The target was a bacterial four helix bundle protein.

Target sequence: MEKAKRFEDLWIWQQARELVKEVYSDFGPGSSASRDYGFKDRIQRASVSVMNNIAEGFERYSNAELARFLDIAKGSCGEVRRLYYTAEDLNYLSSETADQRRTVAKKISGGIASLATHVRSN

Starting nanobody, numbered sequentially along its chain: EVQLVESGGGLVQPGRSLTLSCAASGFSIEFYLMGWYRQAPGKQRELVAAINPFLIYYADSVKGRFTISRDNAKNSIYLQMNSLRPEDTALYYCARFSYRGSGSKIVWGQGTQVTVSS

This is the structural model for those sequences.
């Protein structure tokens, strides 16, 4: 694998960062979910975990460690996607918004998987 | 070393088409935002189109006429330029973007000249 100089230059990290912003906006103060503290904590933590695990993997020196952090990030991304079904079912946001967020999470997950495969092959 | 090499420029008449190619080496284009800039004489370099697996962007001046694409197997991006106009005349650069504040620099190719004239 090419050794990326900065995790910030990877589109998967950039989109994970944007997803964090959307999650905090969707479930922040004044939102329909503002009093569902357990749900907010869970989805917000999962979204931050995507962003942070991509970045943490790039602070490691070996491809094996990078791939393991990418696996963790992918799992957290799946959790965000799944929790947007719960948010929709509880009417915390529109079906249109929930679907858009799940689409974003799915694309990020695919990119993480591709990078993990690339890293393990090199 | 990281390199971008453009090709496909030339002299064409208005209304015609060209395809630009950019071959990348030293990194995998799949994981980065890649794109095309152009610089007309006496003007600032401007973003024309950009692509990654998440998004595609076009400048308003080229929407509907230009198409950016990528081929991960060839580690290359392309710009299909249709319905060319004299104002499309410029030196076209392939770029790998850097994220603002990352400390890395945009990687530029050498450029390929496109001239649209009667």
């Amino acid at each position: 694998m090419e050794k990326a100089k900065r995790f910030e230059d990877l589109w998967i990290w950039q989109q994970a960062r944007e997803l964090v912003k959307e999650v905090y906006s969707d479930f922040g103060p004044g939102s329909s979910a503002s009093r569902d503290y357990g749900f907010k904590d869970r989805i917000q933590r999962a979204s931050v975990s995507v962003m942070n695990n991509i970045a943490e993997g790039f602070e490691r020196y070996s491809n094996a460690e990078l791939a393991r952090f990418l696996d963790i990030a992918k799992g957290s991304c799946g959790e965000v996607r799944r929790l947007y079904y719960t948010a929709e079912d509880l009417n915390y946001l529109s079906s249109e918004t929930a679907d858009q967020r799940r689409t974003v999470a799915k694309k990020i997950s695919g990119g993480i998987a591709s990078l993990a495969t690339h890293v393990r092959s090199n | 070393e990281v390199q971008l090499v453009e090709s496909g420029g030339g002299l064409v008449q208005p209304g015609r088409s060209l395809t630009l190619s950019c071959a990348a080496s030293g990194f995998s284009i799949e994981f980065y935002l890649m794109g095309w800039y152009r610089q007309a004489p006496g003007k600032q370099r401007e973003l024309v189109a950009a692509i990654n697996p998440f998004l595609i962007y076009y400048a308003d001046s080229v929407k509907g006429r230009f198409t950016i694409s990528r081929d991960n197997a060839k580690n290359s991006i392309y710009l299909q330029m249709n319905s060319l106009r004299p104002e499309d005349t410029a030196l076209y650069y392939c770029a790998r973007f850097s994220y603002r504040g990352s400390g890395s620099k945009i990687v530029w190719g050498q450029g390929t000249q496109v001239t649209v004239s009667s």

All structures and binding effects described here were computed, not measured.

The model suggested that changing leucine 55 to lysine in the binder's CDR2 raised affinity. Both side chains only grazed target Gln15, so the contacts did not explain the gain. This candidate became the baseline.

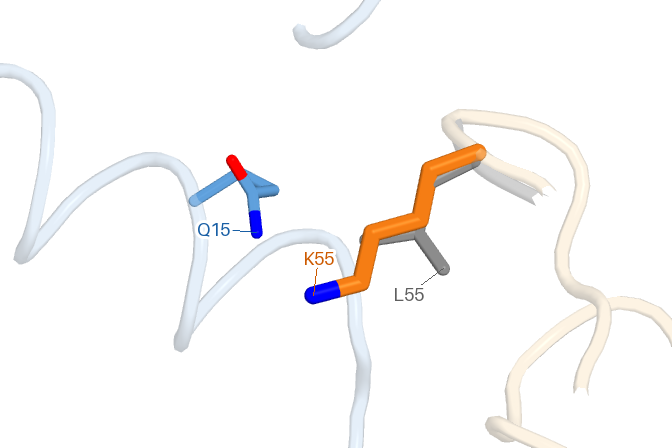
Leucine 55 to lysine beside target Gln15, with the old side chain gray, the new one orange and target residues blue. Here and below, any dashes link polar atoms that lie close in one sampled model; only those that persist from model to model count as bonds in the text.

In the simulation, leucine 33 to asparagine in CDR1 appeared to boost binding. The leucine had made no lasting contact with the target, whereas the asparagine hydrogen-bonded to target Gln14. An amide can both donate and accept hydrogen bonds, which probably suited this polar neighbor. Asn33 joined Lys55 in the baseline.

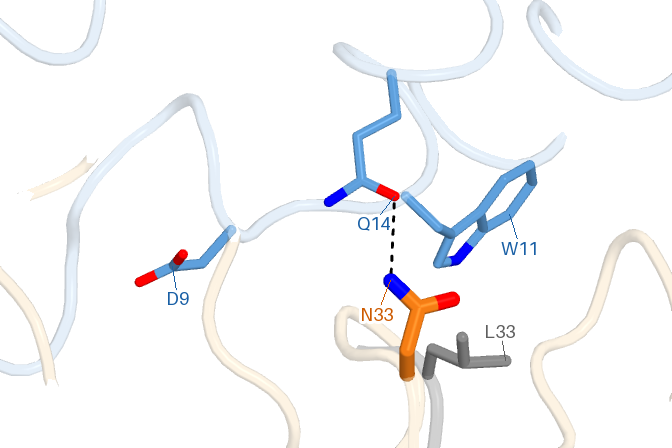
Leucine 33 to asparagine, with target Asp9, Trp11 and Gln14.

For serine 104 to aspartate in CDR3, predicted binding was lower. The serine's hydrogen bond to target Asp9 disappeared, plausibly because a carboxylate cannot replace a hydroxyl as donor. Binder Tyr99 also lost its hold on target Glu8 and Asp9, and binder Arg100 came near the like-charged target Arg17. The serine stayed.

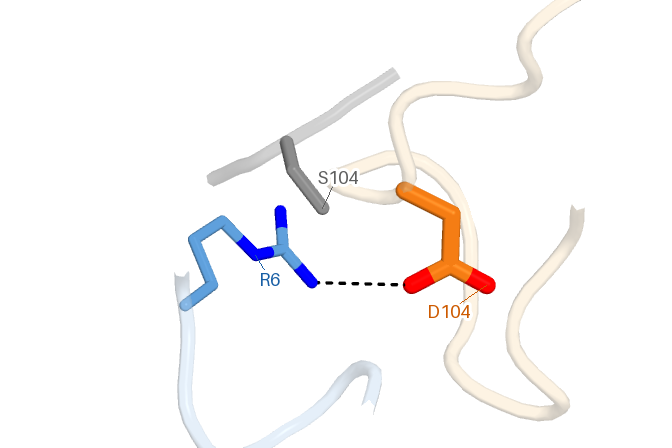
Serine 104 to aspartate, with target Arg6 and the old binder overlaid on the new pose.

Checked in silico, serine 28 to threonine, asparagine 52 to threonine and phenylalanine 54 to valine together looked like a downgrade. In CDR1, position 28 still skimmed target His118, and in CDR2, position 52 still rested against target Trp11. The smaller Val54 kept the phenylalanine's contacts with target Trp11, Gln15 and Lys107 but no longer reached Val104, and binder Asn33 lost its bond to target Gln14. No single swap could be blamed, and none was kept.

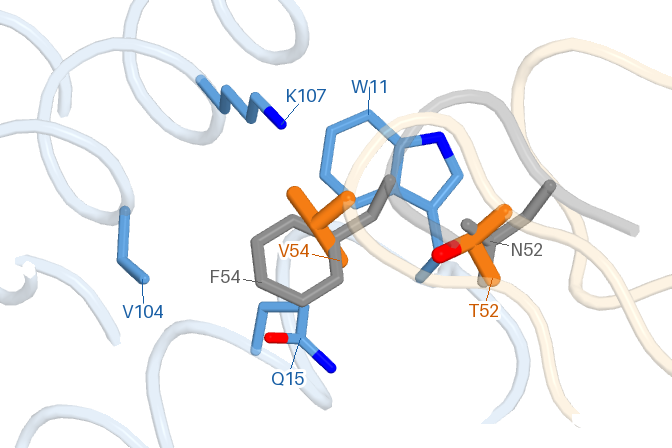
Phenylalanine 54 to valine and asparagine 52 to threonine, with target Trp11, Gln15, Val104 and Lys107.

The model indicated that combining serine 28 to alanine, serine 98 to alanine and isoleucine 106 to threonine left affinity higher than before. Position 28 still brushed target His118. In CDR3, position 98 still brushed target Asp9, and position 106 remained without a stable partner. The contacts revealed neither a cause nor which swap mattered, and all three entered the baseline.

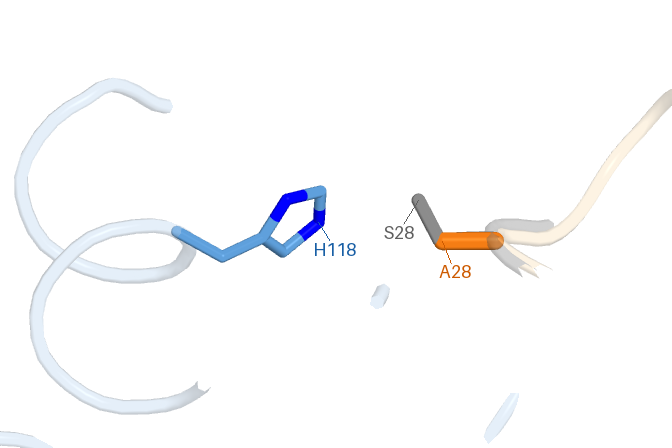
Serine 28 to alanine beside target His118.

Retried on this new baseline, serine 104 to aspartate appeared to compromise computed binding. The hydrogen bond to target Asp9 vanished again, this time along with the contact between binder Ser102 and target Glu8. A negative charge was probably unwelcome near these acidic residues, and the swap was dropped.

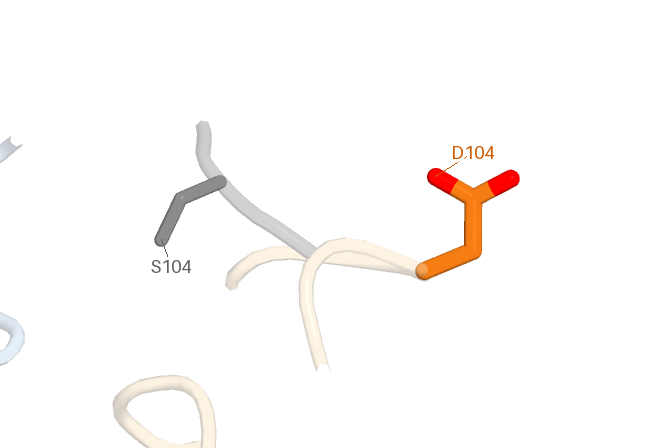
Serine 104 to aspartate, with the old binder overlaid on the new pose.

For phenylalanine 54 to histidine, modelled binding was weaker. Histidine stayed against target Trp11, Gln15 and Lys107 and added a hydrogen bond to Gln15, but it lost the contact with target Val104 and a backbone hydrogen bond to Lys107. The new polar bond apparently could not make up for a larger, more hydrophobic ring, so Phe54 remained.

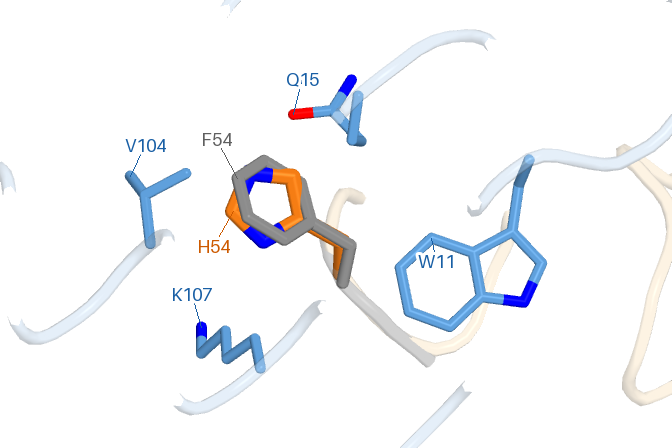
Phenylalanine 54 to histidine, with target Trp11, Gln15, Val104 and Lys107.

Evaluated in silico, a candidate with isoleucine 29 to valine, isoleucine 56 to threonine and glycine 101 to leucine looked like a poorer binder. Positions 29 in CDR1 and 56 in CDR2 had no consistent target contact before or after, while Leu101 in CDR3 gained only a glancing one with target Arg17. That left the decline unexplained, and the baseline stood.

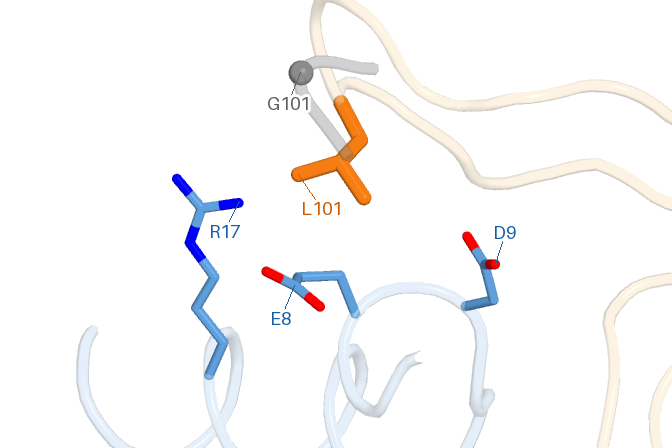
Glycine 101 to leucine, with target Glu8, Asp9 and Arg17.

The model suggested that serine 104 to isoleucine lowered affinity. The hydrogen bond to target Asp9 was lost, and binder Tyr99 gave up its backbone bond to that residue and its contacts with target Glu8 and Trp13. Binder Ala98 settled against Asp9 and binder Arg100 formed a salt bridge with it, without making up the difference. Since an uncharged replacement also fared worse, the missing hydroxyl seemed a better common explanation than repulsion alone. Ser104 was retained.

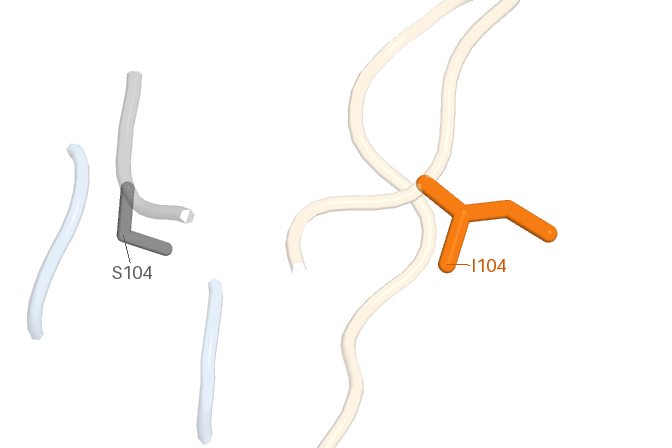
Serine 104 to isoleucine, with the old binder overlaid on the new pose.

By the calculation, tyrosine 32 to serine in CDR1 appeared to compromise binding severely. The tyrosine had lain against target Asp9 and Leu10, whereas serine only skimmed target Asp9 and Trp11. Losing the ring's broad surface was the likely cost, and the candidate was set aside.

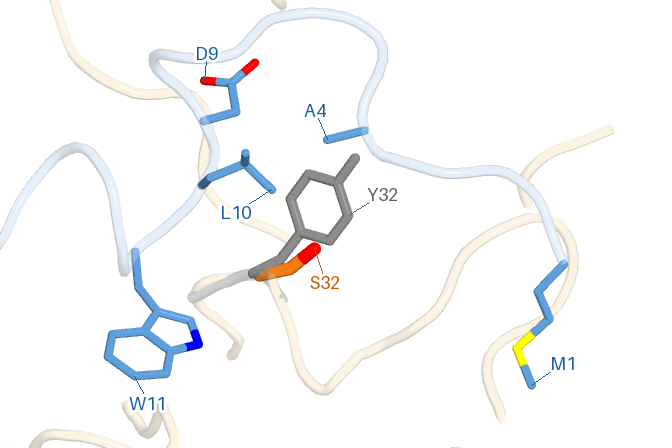
Tyrosine 32 to serine, with target residues including Asp9, Leu10 and Trp11.

For asparagine 52 to isoleucine, predicted binding fell. The asparagine had nestled against target Trp11, but isoleucine held no lasting contact, although binder Pro53 gained one with target Gln15. Greater hydrophobicity evidently did not ensure a fit beside tryptophan, and Asn52 stayed.

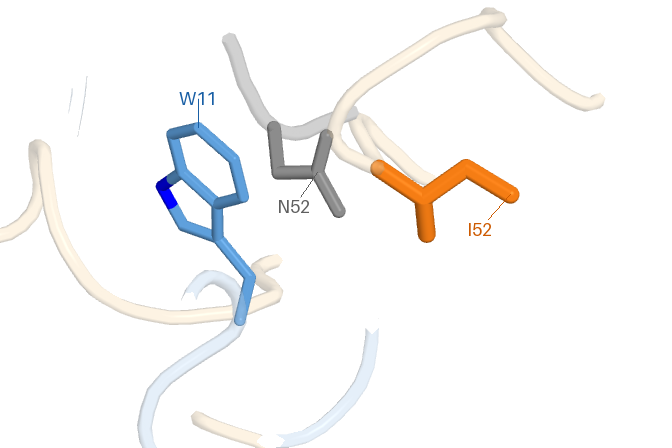
Asparagine 52 to isoleucine, with target Trp11.

Checked in silico, asparagine 52 to proline looked like a step down. Contact with target Trp11 was lost at both binder positions 52 and 54, and the binder shifted on the target. Binder Arg96 gained a salt bridge with target Asp9, but binder Tyr99 lost its backbone bond there and its contact with target Glu8. Proline's rigid backbone may have reshaped CDR2, and the swap was discarded.

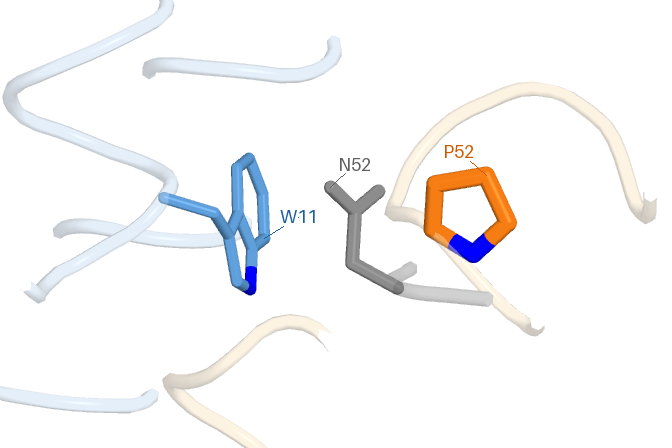
Asparagine 52 to proline, with target Trp11.

The model indicated that isoleucine 56 to threonine, arginine 100 to glycine and serine 104 to aspartate together reduced affinity. Positions 56 and 100 had no stable target partner in either form. Position 104 again lost its bond to target Asp9, and binder Ser102 lost its hydrogen bonds to target Arg6 and Asp9 and its contact with Glu8. This echoed the earlier aspartate candidates, though the other swaps may have contributed. None was carried forward.

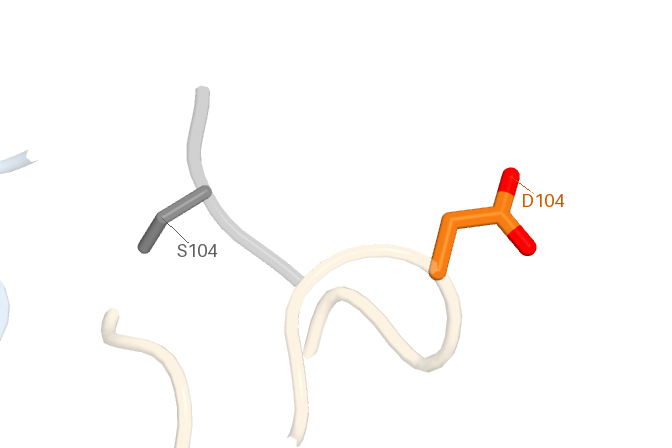
Serine 104 to aspartate, with the old binder superimposed on the new pose.

In the simulation, reverting lysine 55 to leucine appeared to weaken binding sharply. Only a faint contact with target Gln15 disappeared, too little to explain so large an effect. The result nonetheless agreed in direction with the original swap, and Lys55 was kept.

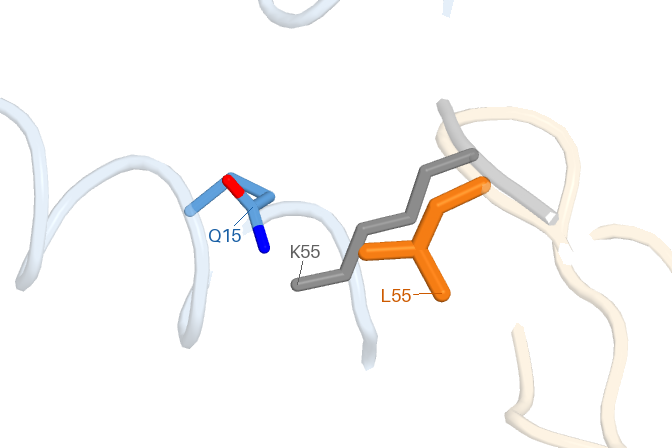
Lysine 55 to leucine, with target Gln15.

For phenylalanine 31 to leucine in CDR1, computed binding was far lower. The backbone-to-backbone hydrogen bond with target Trp11 survived, as did contact with target Leu115, but leucine no longer pressed against target Ser114 or His118. Binder Tyr32 also slipped off target Leu10. Hydrophobicity without the ring's reach seemed insufficient, and the baseline was unchanged.

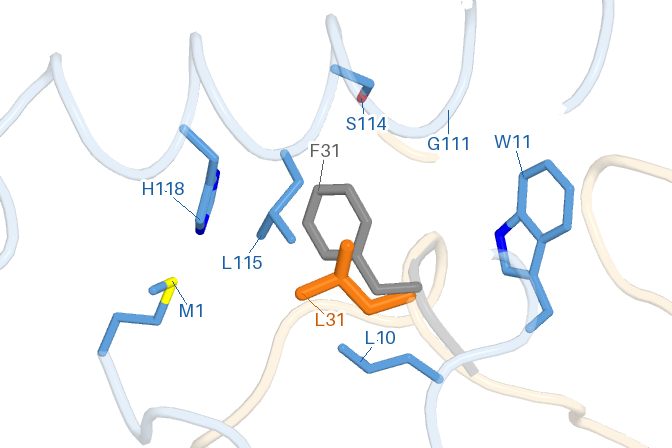
Phenylalanine 31 to leucine, with target residues including Trp11, Ser114, Leu115 and His118.

Tested in silico, alanine 28 to threonine looked like a wash. Threonine sat firmly against target His118, which alanine had only brushed, yet the closer contact brought no clear predicted benefit. Ala28 stayed in the baseline.

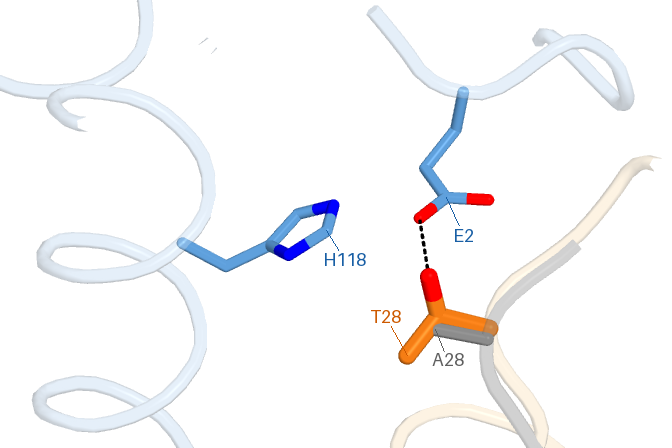
Alanine 28 to threonine, with target Glu2 and His118.

The model suggested that phenylalanine 31 to glutamine left affinity much lower. Like leucine, glutamine kept the backbone bond to target Trp11 and the contact with Leu115 while losing Ser114 and His118, and binder Tyr32 again parted from target Leu10. Target Glu2 gained a backbone hydrogen bond with binder Gly26 and a salt bridge with binder Arg96, but these did not compensate. Polar and nonpolar replacements thus both pointed to a need for the ring, and Phe31 remained.

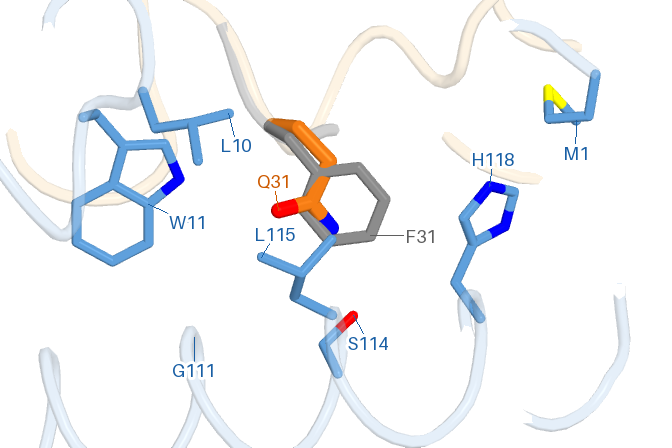
Phenylalanine 31 to glutamine, with target residues including Trp11, Ser114, Leu115 and His118.

By the calculation, tyrosine 32 to alanine appeared to impair binding heavily. Like serine, alanine traded close packing against target Asp9 and Leu10 for light contact with Asp9 and Trp11. Both small side chains probably left the same space unfilled, and the tyrosine was kept.

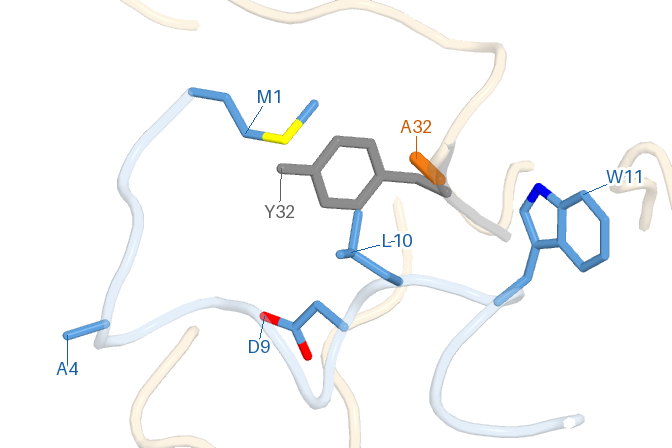
Tyrosine 32 to alanine, with target residues including Asp9, Leu10 and Trp11.

The best design overall carried serine 28 to alanine, leucine 33 to asparagine, leucine 55 to lysine, serine 98 to alanine and isoleucine 106 to threonine. It was predicted to bind far better than the starting nanobody, with a confidently modelled interface.

Final sequence: EVQLVESGGGLVQPGRSLTLSCAASGFAIEFYNMGWYRQAPGKQRELVAAINPFKIYYADSVKGRFTISRDNAKNSIYLQMNSLRPEDTALYYCARFAYRGSGSKTVWGQGTQVTVSS

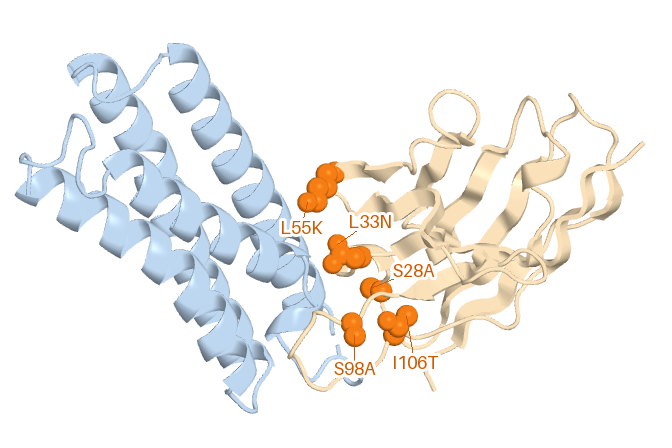
The final complex, with the target pale blue, the binder pale orange and side chains that differ from the start as orange spheres.

Against this target, the predictions favored large aromatic side chains on the binder: Phe31 against target Ser114, Leu115 and His118, Tyr32 against target Asp9 and Leu10, and Phe54 spanning target Trp11, Gln15, Val104 and Lys107. Around them they favored compact polar residues, with Asn33 bonding to target Gln14, Asn52 fitting against target Trp11 and Ser104 bonding to target Asp9. Lysine was preferred to leucine at binder position 55, and Ala28, Ala98 and Thr106 helped as a group, all for reasons the contacts left open. Binder Glu30, Pro53, Tyr99 and Ser102 also carried the interface but were never varied.

The predictions argued most strongly against removing the rings at binder positions 31 and 32 or restoring leucine at 55. They also disfavored histidine at 54, isoleucine or proline at 52, and aspartate or isoleucine at 104, even when such swaps created a new hydrogen bond or salt bridge.